Nanobody substitutions against a Microbulbifer HPF/RaiA family protein

The target was an HPF/RaiA family ribosome-associated protein from Microbulbifer.

Target sequence: MKIQVNTDRTIEGNESLEEHTREILERILKHFTEKITRMEVHLGEKRSADHGDIMETHCMLEVRVAGMQPVAVNDSATTLDQAVTGAARKMESMLESEFGRLGR

Starting nanobody, numbered sequentially along the chain: QVQLQESGGGLVQAGESLRLSCAASGGTSSIYYMGWFRQAPGKEREFVASINVEFGKKYAMDFVKGRFTISRDNSKNTLYLQMNSLKPEDTAVYYCAAAVSDIMILTEESFDYWGQGTQVTVSS

The two are predicted to dock like this:
């Protein structure tokens, strides 16, 4: 399983951030790692739409499973950990539903 | 309410190029994805290409890879589809679509707002 982490110009990317993001994704999606061929993560920081004085991390998580179209989810939170965790939990729920529908 | 208006369609000969535009207005800050679909006469509407508004990640069907390029001008909330090396089988009504859902699947069901379409006709 390949995990690619991308940051936009609002967040400085580095190996420490990539490792941390990978650890979160692998922990939360551990039951799907044999089916997932690739994950791609995009991270950025923006001012909150609801609270203009608060910065939020925005996360887009894309997952590819052999024989399926790509699926992507988006989440945002006040910290990177929370945004990545939130996206990973949305993806977990989506994959559980998809594989449950297919009799898995 | 998001409103989408396509333009740039027309009649061209095989091998020529067209650029489609889609102007977005209204609650555009809620858009996660924009994309293009097409519907040929007697066929179902099919996905062509899409782009994530915030991060710029692009998706395109294999039948258009290398020929069509999706792009977006963030400052003008305008989506583009550059169509090169057009073939008669590219003849269709092209629709701009926008998704306000935080989940993207490459199907019509993922898109919440639609333009009225612009006709592209490619003669041999």
């Amino acid at each position: 399983m390949k995990i690619q982490v991308n940051t936009d110009r609002t967040i400085e990317g580095n190996e420490s951030l990539e490792e941390h993001t990978r650890e979160i994704l692998e922990r939360i999606l551990k039951h799907f790692t044999e089916k997932i061929t690739r994950m791609e993560v995009h991270l950025g920081e923006k001012r909150s739409a609801d609270h203009g004085d608060i910065m939020e991390t925005h996360c887009m998580l894309e997952v590819r499973v052999a024989g399926m179209q790509p699926v992507a989810v988006n989440d945002s939170a006040t910290t990177l950990d929370q945004a990545v965790t939130g996206a990973a939990r949305k993806m977990e729920s989506m994959l559980e539903s998809e594989f449950g529908r297919l009799g898995r | 309410q998001v409103q989408l208006q396509e333009s740039g369609g027309g009649l061209v000969q095989a091998g020529e190029s067209l650029r489609l535009s889609c102007a977005a207005s209204g609650g555009t800050s809620s858009i996660y994805y924009m994309g293009w679909f097409r519907q040929a006469p007697g066929k179902e509407r099919e996905f062509v290409a899409s782009i994530n508004v915030e991060f710029g990640k692009k998706y395109a069907m294999d039948f258009v890879k290398g020929r069509f390029t999706i792009s977006r001008d963030n400052s003008k909330n305008t989506l583009y589809l550059q169509m090169n090396s057009l073939k008669p089988e590219d003849t269709a009504v092209y629709y701009c679509a926008a998704a306000v859902s935080d989940i993207m699947i490459l199907t019509e069901e993922s898109f919440d707002y639609w333009g009225q379409g612009t006709q592209v006709t490619v003669s041999s």

All structures and outcomes here were predicted, and none came from measurement.

1. With tryptophan in place of the binder's Met104, in CDR3, predicted binding improved. Both residues made a backbone-to-backbone hydrogen bond with target Ala72, so the side chain's own contacts did not explain the gain. Elsewhere, binder Leu106 gained a backbone bond to target Pro70, while binder Glu54 stopped packing against target Lys46. The loop may have settled more favorably. This design became the baseline.

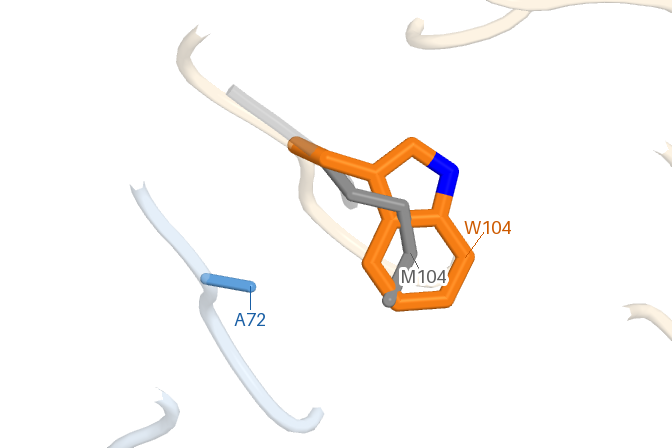
Tryptophan in place of Met104 beside target Ala72, with the old side chain gray, the new one orange and the target blue. These views use one predicted model apiece and draw its polar contacts as dashes; some don't hold up in repeat predictions, and the text doesn't count them.

2. The prediction for histidine in place of Asp102, in CDR3, was that binding went down. Aspartate had formed a salt bridge with target Lys90 and a backbone hydrogen bond with target Asn74. Histidine lost both and lay against target Val73 and Met94. The bond to target Ala72 also moved from binder Trp104 to Ile103, suggesting that the loop had slipped without its charged anchor. Asp102 was retained.

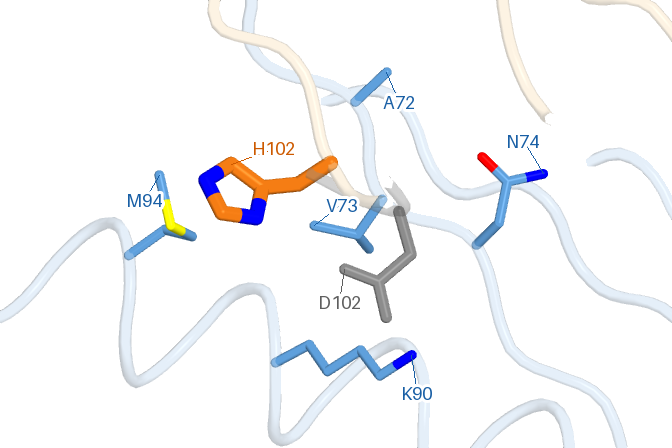
Histidine in place of Asp102, with target Ala72, Val73, Asn74, Lys90 and Met94.

3. When it came to histidine in place of Asn52 in CDR2 and threonine in place of Ile105 in CDR3, modelled binding got better. Asparagine had only grazed target Met60 and Asn74, whereas the larger histidine rested on the first and hydrogen-bonded to the second. Threonine kept isoleucine's contact with target Val71, though binder Leu106 lost its backbone bond to target Pro70. Neither substitution was tested alone, and both entered the baseline.

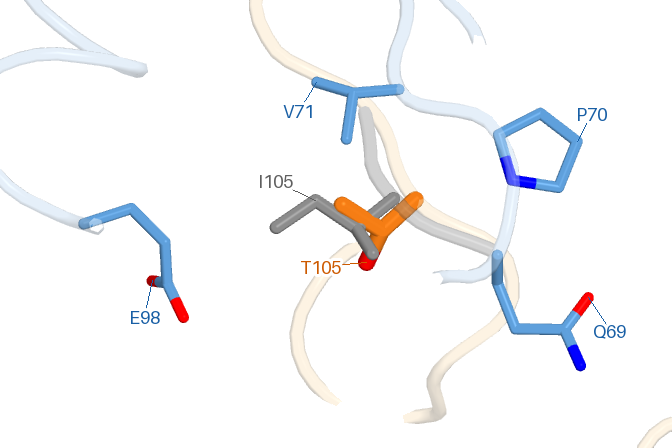
Threonine in place of Ile105, with target Gln69, Pro70, Val71 and Glu98.

4. Binding-wise, the design with serine in place of Glu54 and tyrosine in place of Lys57, both in CDR2, was predicted to be severely impaired. Glutamate had hydrogen-bonded to target His58, and lysine had formed salt bridges with target Glu40 and Glu62. The variant could not be placed reliably on the target. Removing the positive charge from that acidic patch was a plausible cause, but the two effects could not be separated. Both substitutions were dropped.

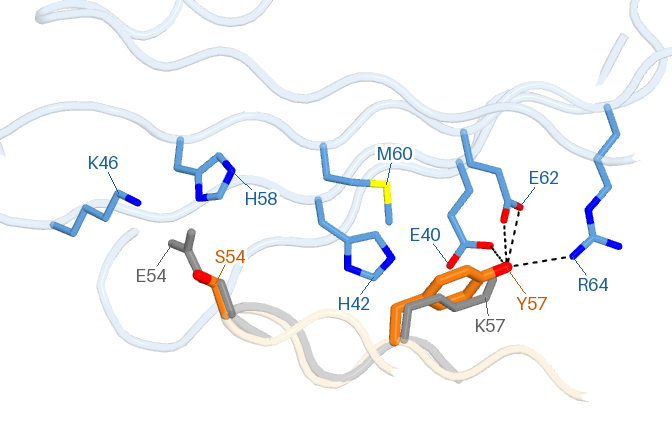
Serine in place of Glu54 and tyrosine in place of Lys57, with target Glu40, Lys46, His58 and Glu62.

5. For arginine in place of Tyr32 in CDR1 and phenylalanine in place of Tyr59 in CDR2, the computed call was weaker binding. Arginine still touched target Asn74. Phenylalanine stayed against target Glu62 and Pro70 but lacked the hydroxyl that had hydrogen-bonded to that glutamate. This loss may have mattered, although the arginine could also have contributed. The baseline stood.

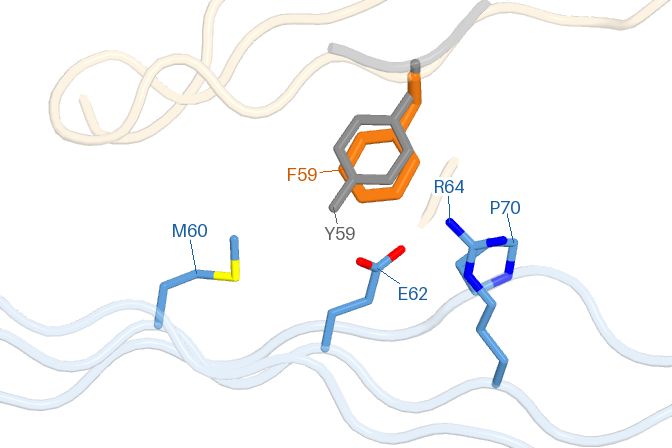
Phenylalanine in place of Tyr59, with target Met60, Glu62, Arg64 and Pro70.

6. As for alanine in place of Phe55, in CDR2, predicted binding got much worse. The ring had covered target His42, Leu43, Gly44, His58 and Met60, all in strands. A methyl group probably left most of that surface bare, and no dependable bound arrangement emerged. Phe55 stayed.

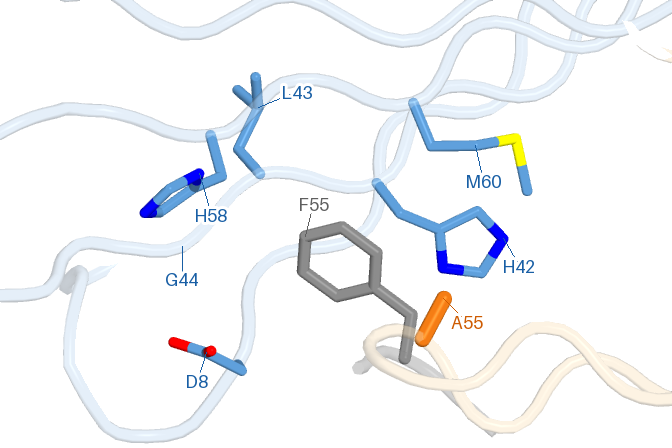
Alanine in place of Phe55, with target His42, Leu43, Gly44, His58 and Met60.

7. The design with glycine in place of Trp104 and proline in place of Thr105 had impaired binding in the prediction. Glycine preserved the backbone bond to target Ala72, but proline gave up threonine's contact with target Val71 and found no lasting replacement. Glycine loosens a backbone and proline restricts it, so either could have disturbed CDR3. Neither was kept.

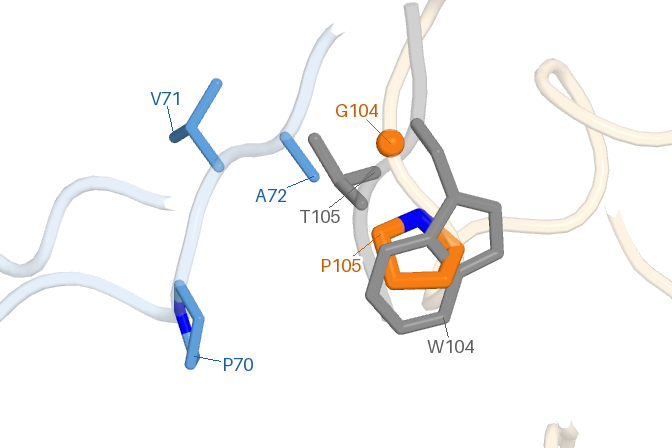
Glycine in place of Trp104 and proline in place of Thr105, with target Pro70, Val71 and Ala72.

8. The call for asparagine in place of Phe55 was that predicted binding fell sharply. No trustworthy complex was obtained. The small polar amide was presumably a poor substitute for a broad ring against target Gly44, Met60 and the neighboring histidines. The baseline was unchanged.

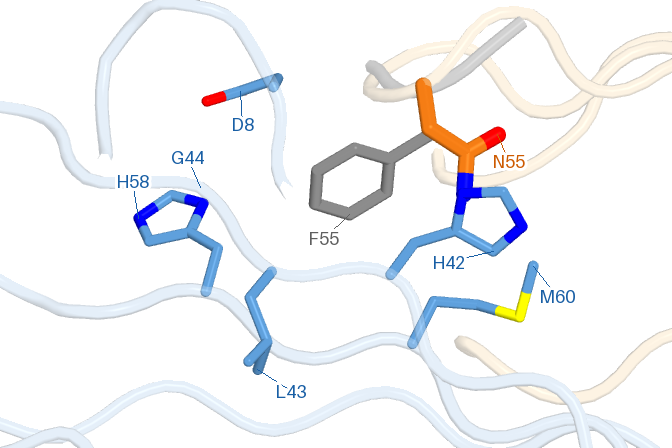
Asparagine in place of Phe55, laid onto the earlier design's pose, with target His42, Gly44, His58 and Met60.

9. When it came to arginine in place of Glu54, computed binding got worse. Glutamate had touched target Lys46 and hydrogen-bonded to target His58, despite lying near the like charge of target Asp8. Arginine formed a salt bridge with that aspartate and a hydrogen bond to the backbone of target Glu45, but lost the lysine contact and the histidine bond. The new interactions apparently did not repay those losses, and Glu54 remained.

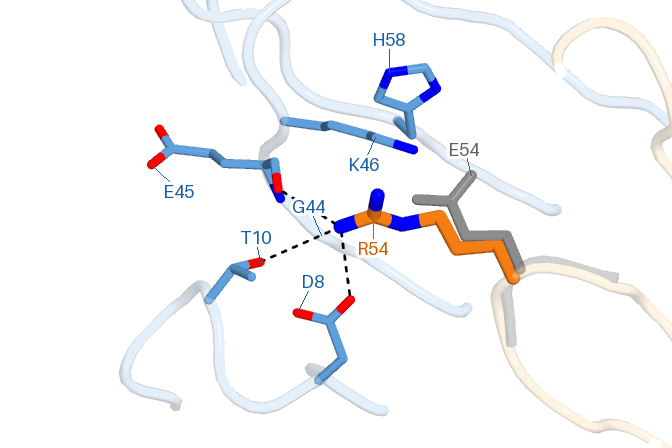
Arginine in place of Glu54, with target Asp8, Gly44, Glu45, Lys46 and His58.

10. With histidine in place of Phe55, modelled binding was greatly impaired. The binder's position on the target became uncertain. A flat aromatic ring therefore seemed insufficient, and the patch around target His42 and Met60 may have needed phenylalanine's size and nonpolar character as well. The substitution was discarded.

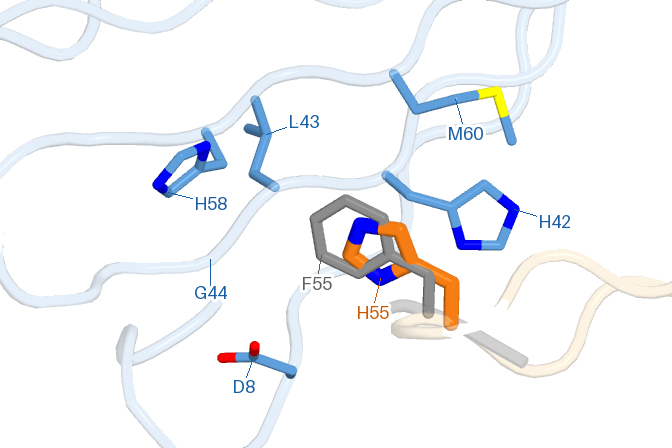
Histidine in place of Phe55, with target His42, Gly44, His58 and Met60.

11. For leucine in place of Phe55, the prediction put binding far down. Again, no reliable bound structure resulted. Leucine is hydrophobic, but its smaller, branched side chain probably could not lie across target Gly44 and its neighbors as the ring had. The baseline kept phenylalanine.

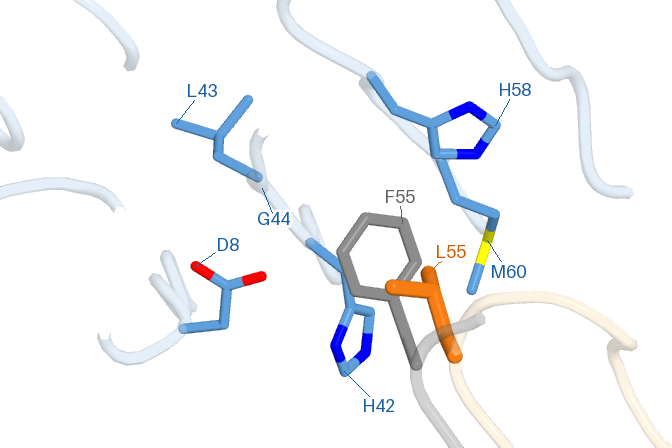
Leucine in place of Phe55, with target His42, Gly44, His58 and Met60.

12. As for lysine in place of Tyr33, in CDR1, expected binding got much worse. Tyrosine had only brushed target Met60, Ala72 and Asn74, yet the variant had no well-defined placement. Such light contacts did not explain so large a loss, though the ring may have supported the neighboring binder loops. Tyr33 was retained.

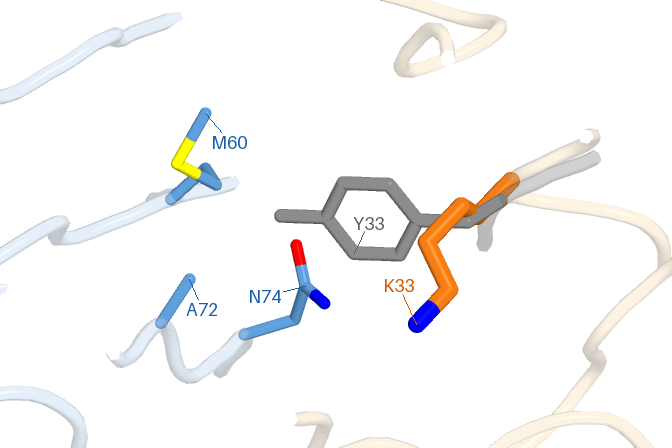
Lysine in place of Tyr33, with target Met60, Ala72 and Asn74.

13. Binding-wise, the design with alanine in place of Ile103 and isoleucine in place of Leu106, both in CDR3, was predicted to be essentially unchanged. Ile103 had lightly touched target Ala72, Val73 and Met94, and alanine settled against the methionine. Position 106 kept target Gln69 but lost target Pro70, whose backbone gained a hydrogen bond from binder Thr105. These shifts may have offset one another. The baseline stood.

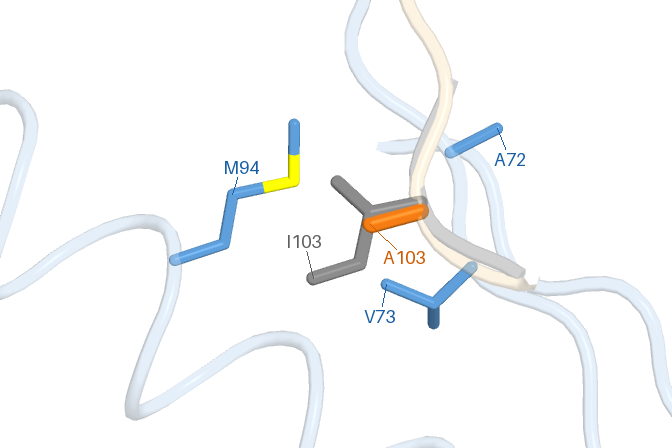
Alanine in place of Ile103, with target Ala72, Val73 and Met94.

14. The computed call for leucine in place of Ile103 and phenylalanine in place of Thr105 was that binding went down. Both new side chains lay against target Met94, and position 105 still met target Val71. The contacts did not account for the decline, but extra hydrophobic bulk here brought no evident benefit. Neither substitution was carried forward.

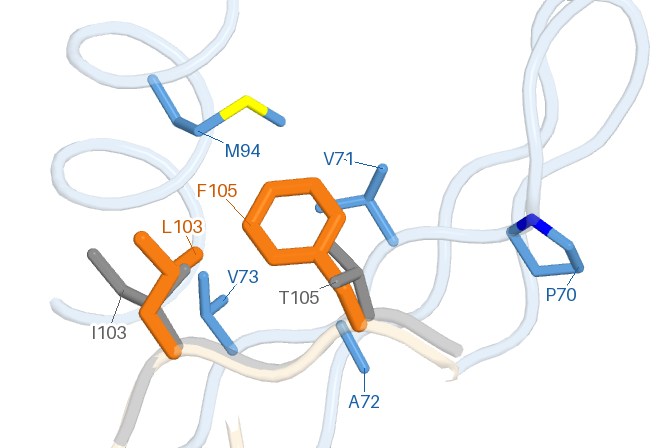
Leucine in place of Ile103 and phenylalanine in place of Thr105, with target Val71, Val73 and Met94.

15. When it came to arginine in place of Tyr33 and isoleucine in place of Tyr59, predicted binding got far worse. Arginine skimmed target Met60 and Ala72 but no longer reached target Asn74. Isoleucine kept target Pro70 while losing both the hydrogen bond and the packing with target Glu62. The result fitted the earlier losses at these positions, although neither substitution was isolated. Both tyrosines stayed.

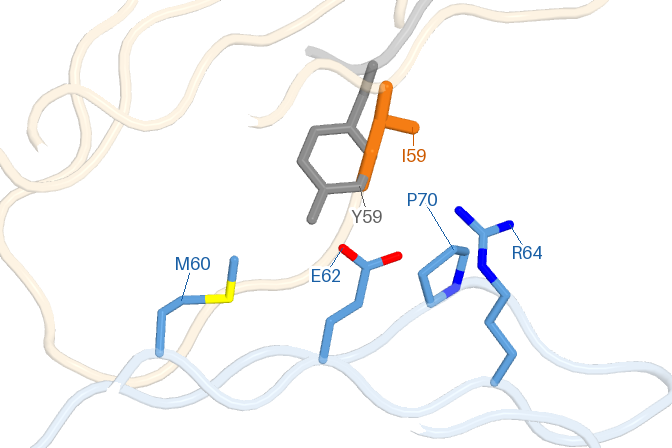
Isoleucine in place of Tyr59, with target Met60, Glu62, Arg64 and Pro70.

16. With methionine in place of Leu106, modelled binding improved. Both side chains rested against target Gln69 and Pro70, so no new partner explained the gain. The flexible, unbranched methionine may have fitted this target loop more closely. This design became the baseline.

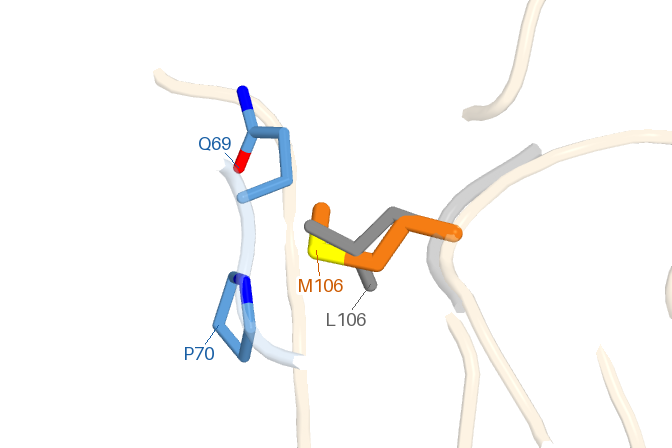
Methionine in place of Leu106, with target Gln69 and Pro70.

Design 16 was the best overall, carrying His52, Trp104, Thr105 and Met106. Its predicted binding was far better than that of the starting nanobody, and its interface was modelled with confidence.

Final sequence: QVQLQESGGGLVQAGESLRLSCAASGGTSSIYYMGWFRQAPGKEREFVASIHVEFGKKYAMDFVKGRFTISRDNSKNTLYLQMNSLKPEDTAVYYCAAAVSDIWTMTEESFDYWGQGTQVTVSS

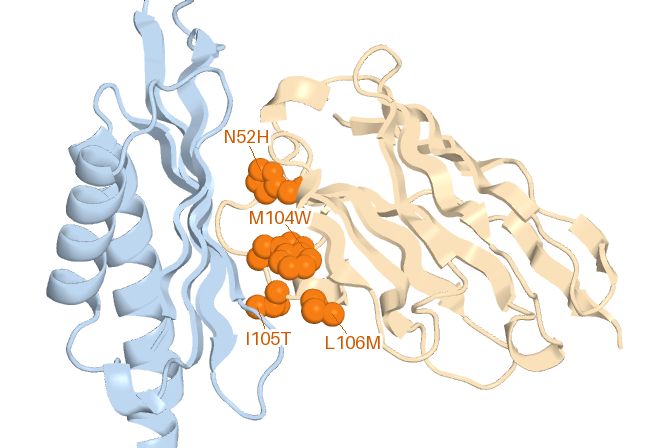
The final complex, with the target pale blue, the binder pale orange and the side chains that differ from the start as orange spheres.

The predictions favored a binder that covered the target's strands with CDR2. Phenylalanine at 55 was the clearest requirement, since alanine, asparagine, histidine and leucine each brought a large loss. Around it, the favored set was Glu54 against target Lys46 and His58, Lys57 paired with target Glu40 and Glu62, Tyr59 bonded to target Glu62, and His52 reaching target Met60 and Asn74. The evidence for binder positions 52, 57 and 59 came only from paired substitutions.

In CDR3, the predictions favored backbone bonds to target Ala72 and Asn74, an acidic residue at 102 facing target Lys90, tryptophan at 104, threonine at 105 against target Val71, and a flexible methionine at 106. They argued against a positive side chain at binder position 33 or 54, histidine at 102, glycine and proline together at 104 and 105, and leucine at 103 combined with a bulky ring at 105.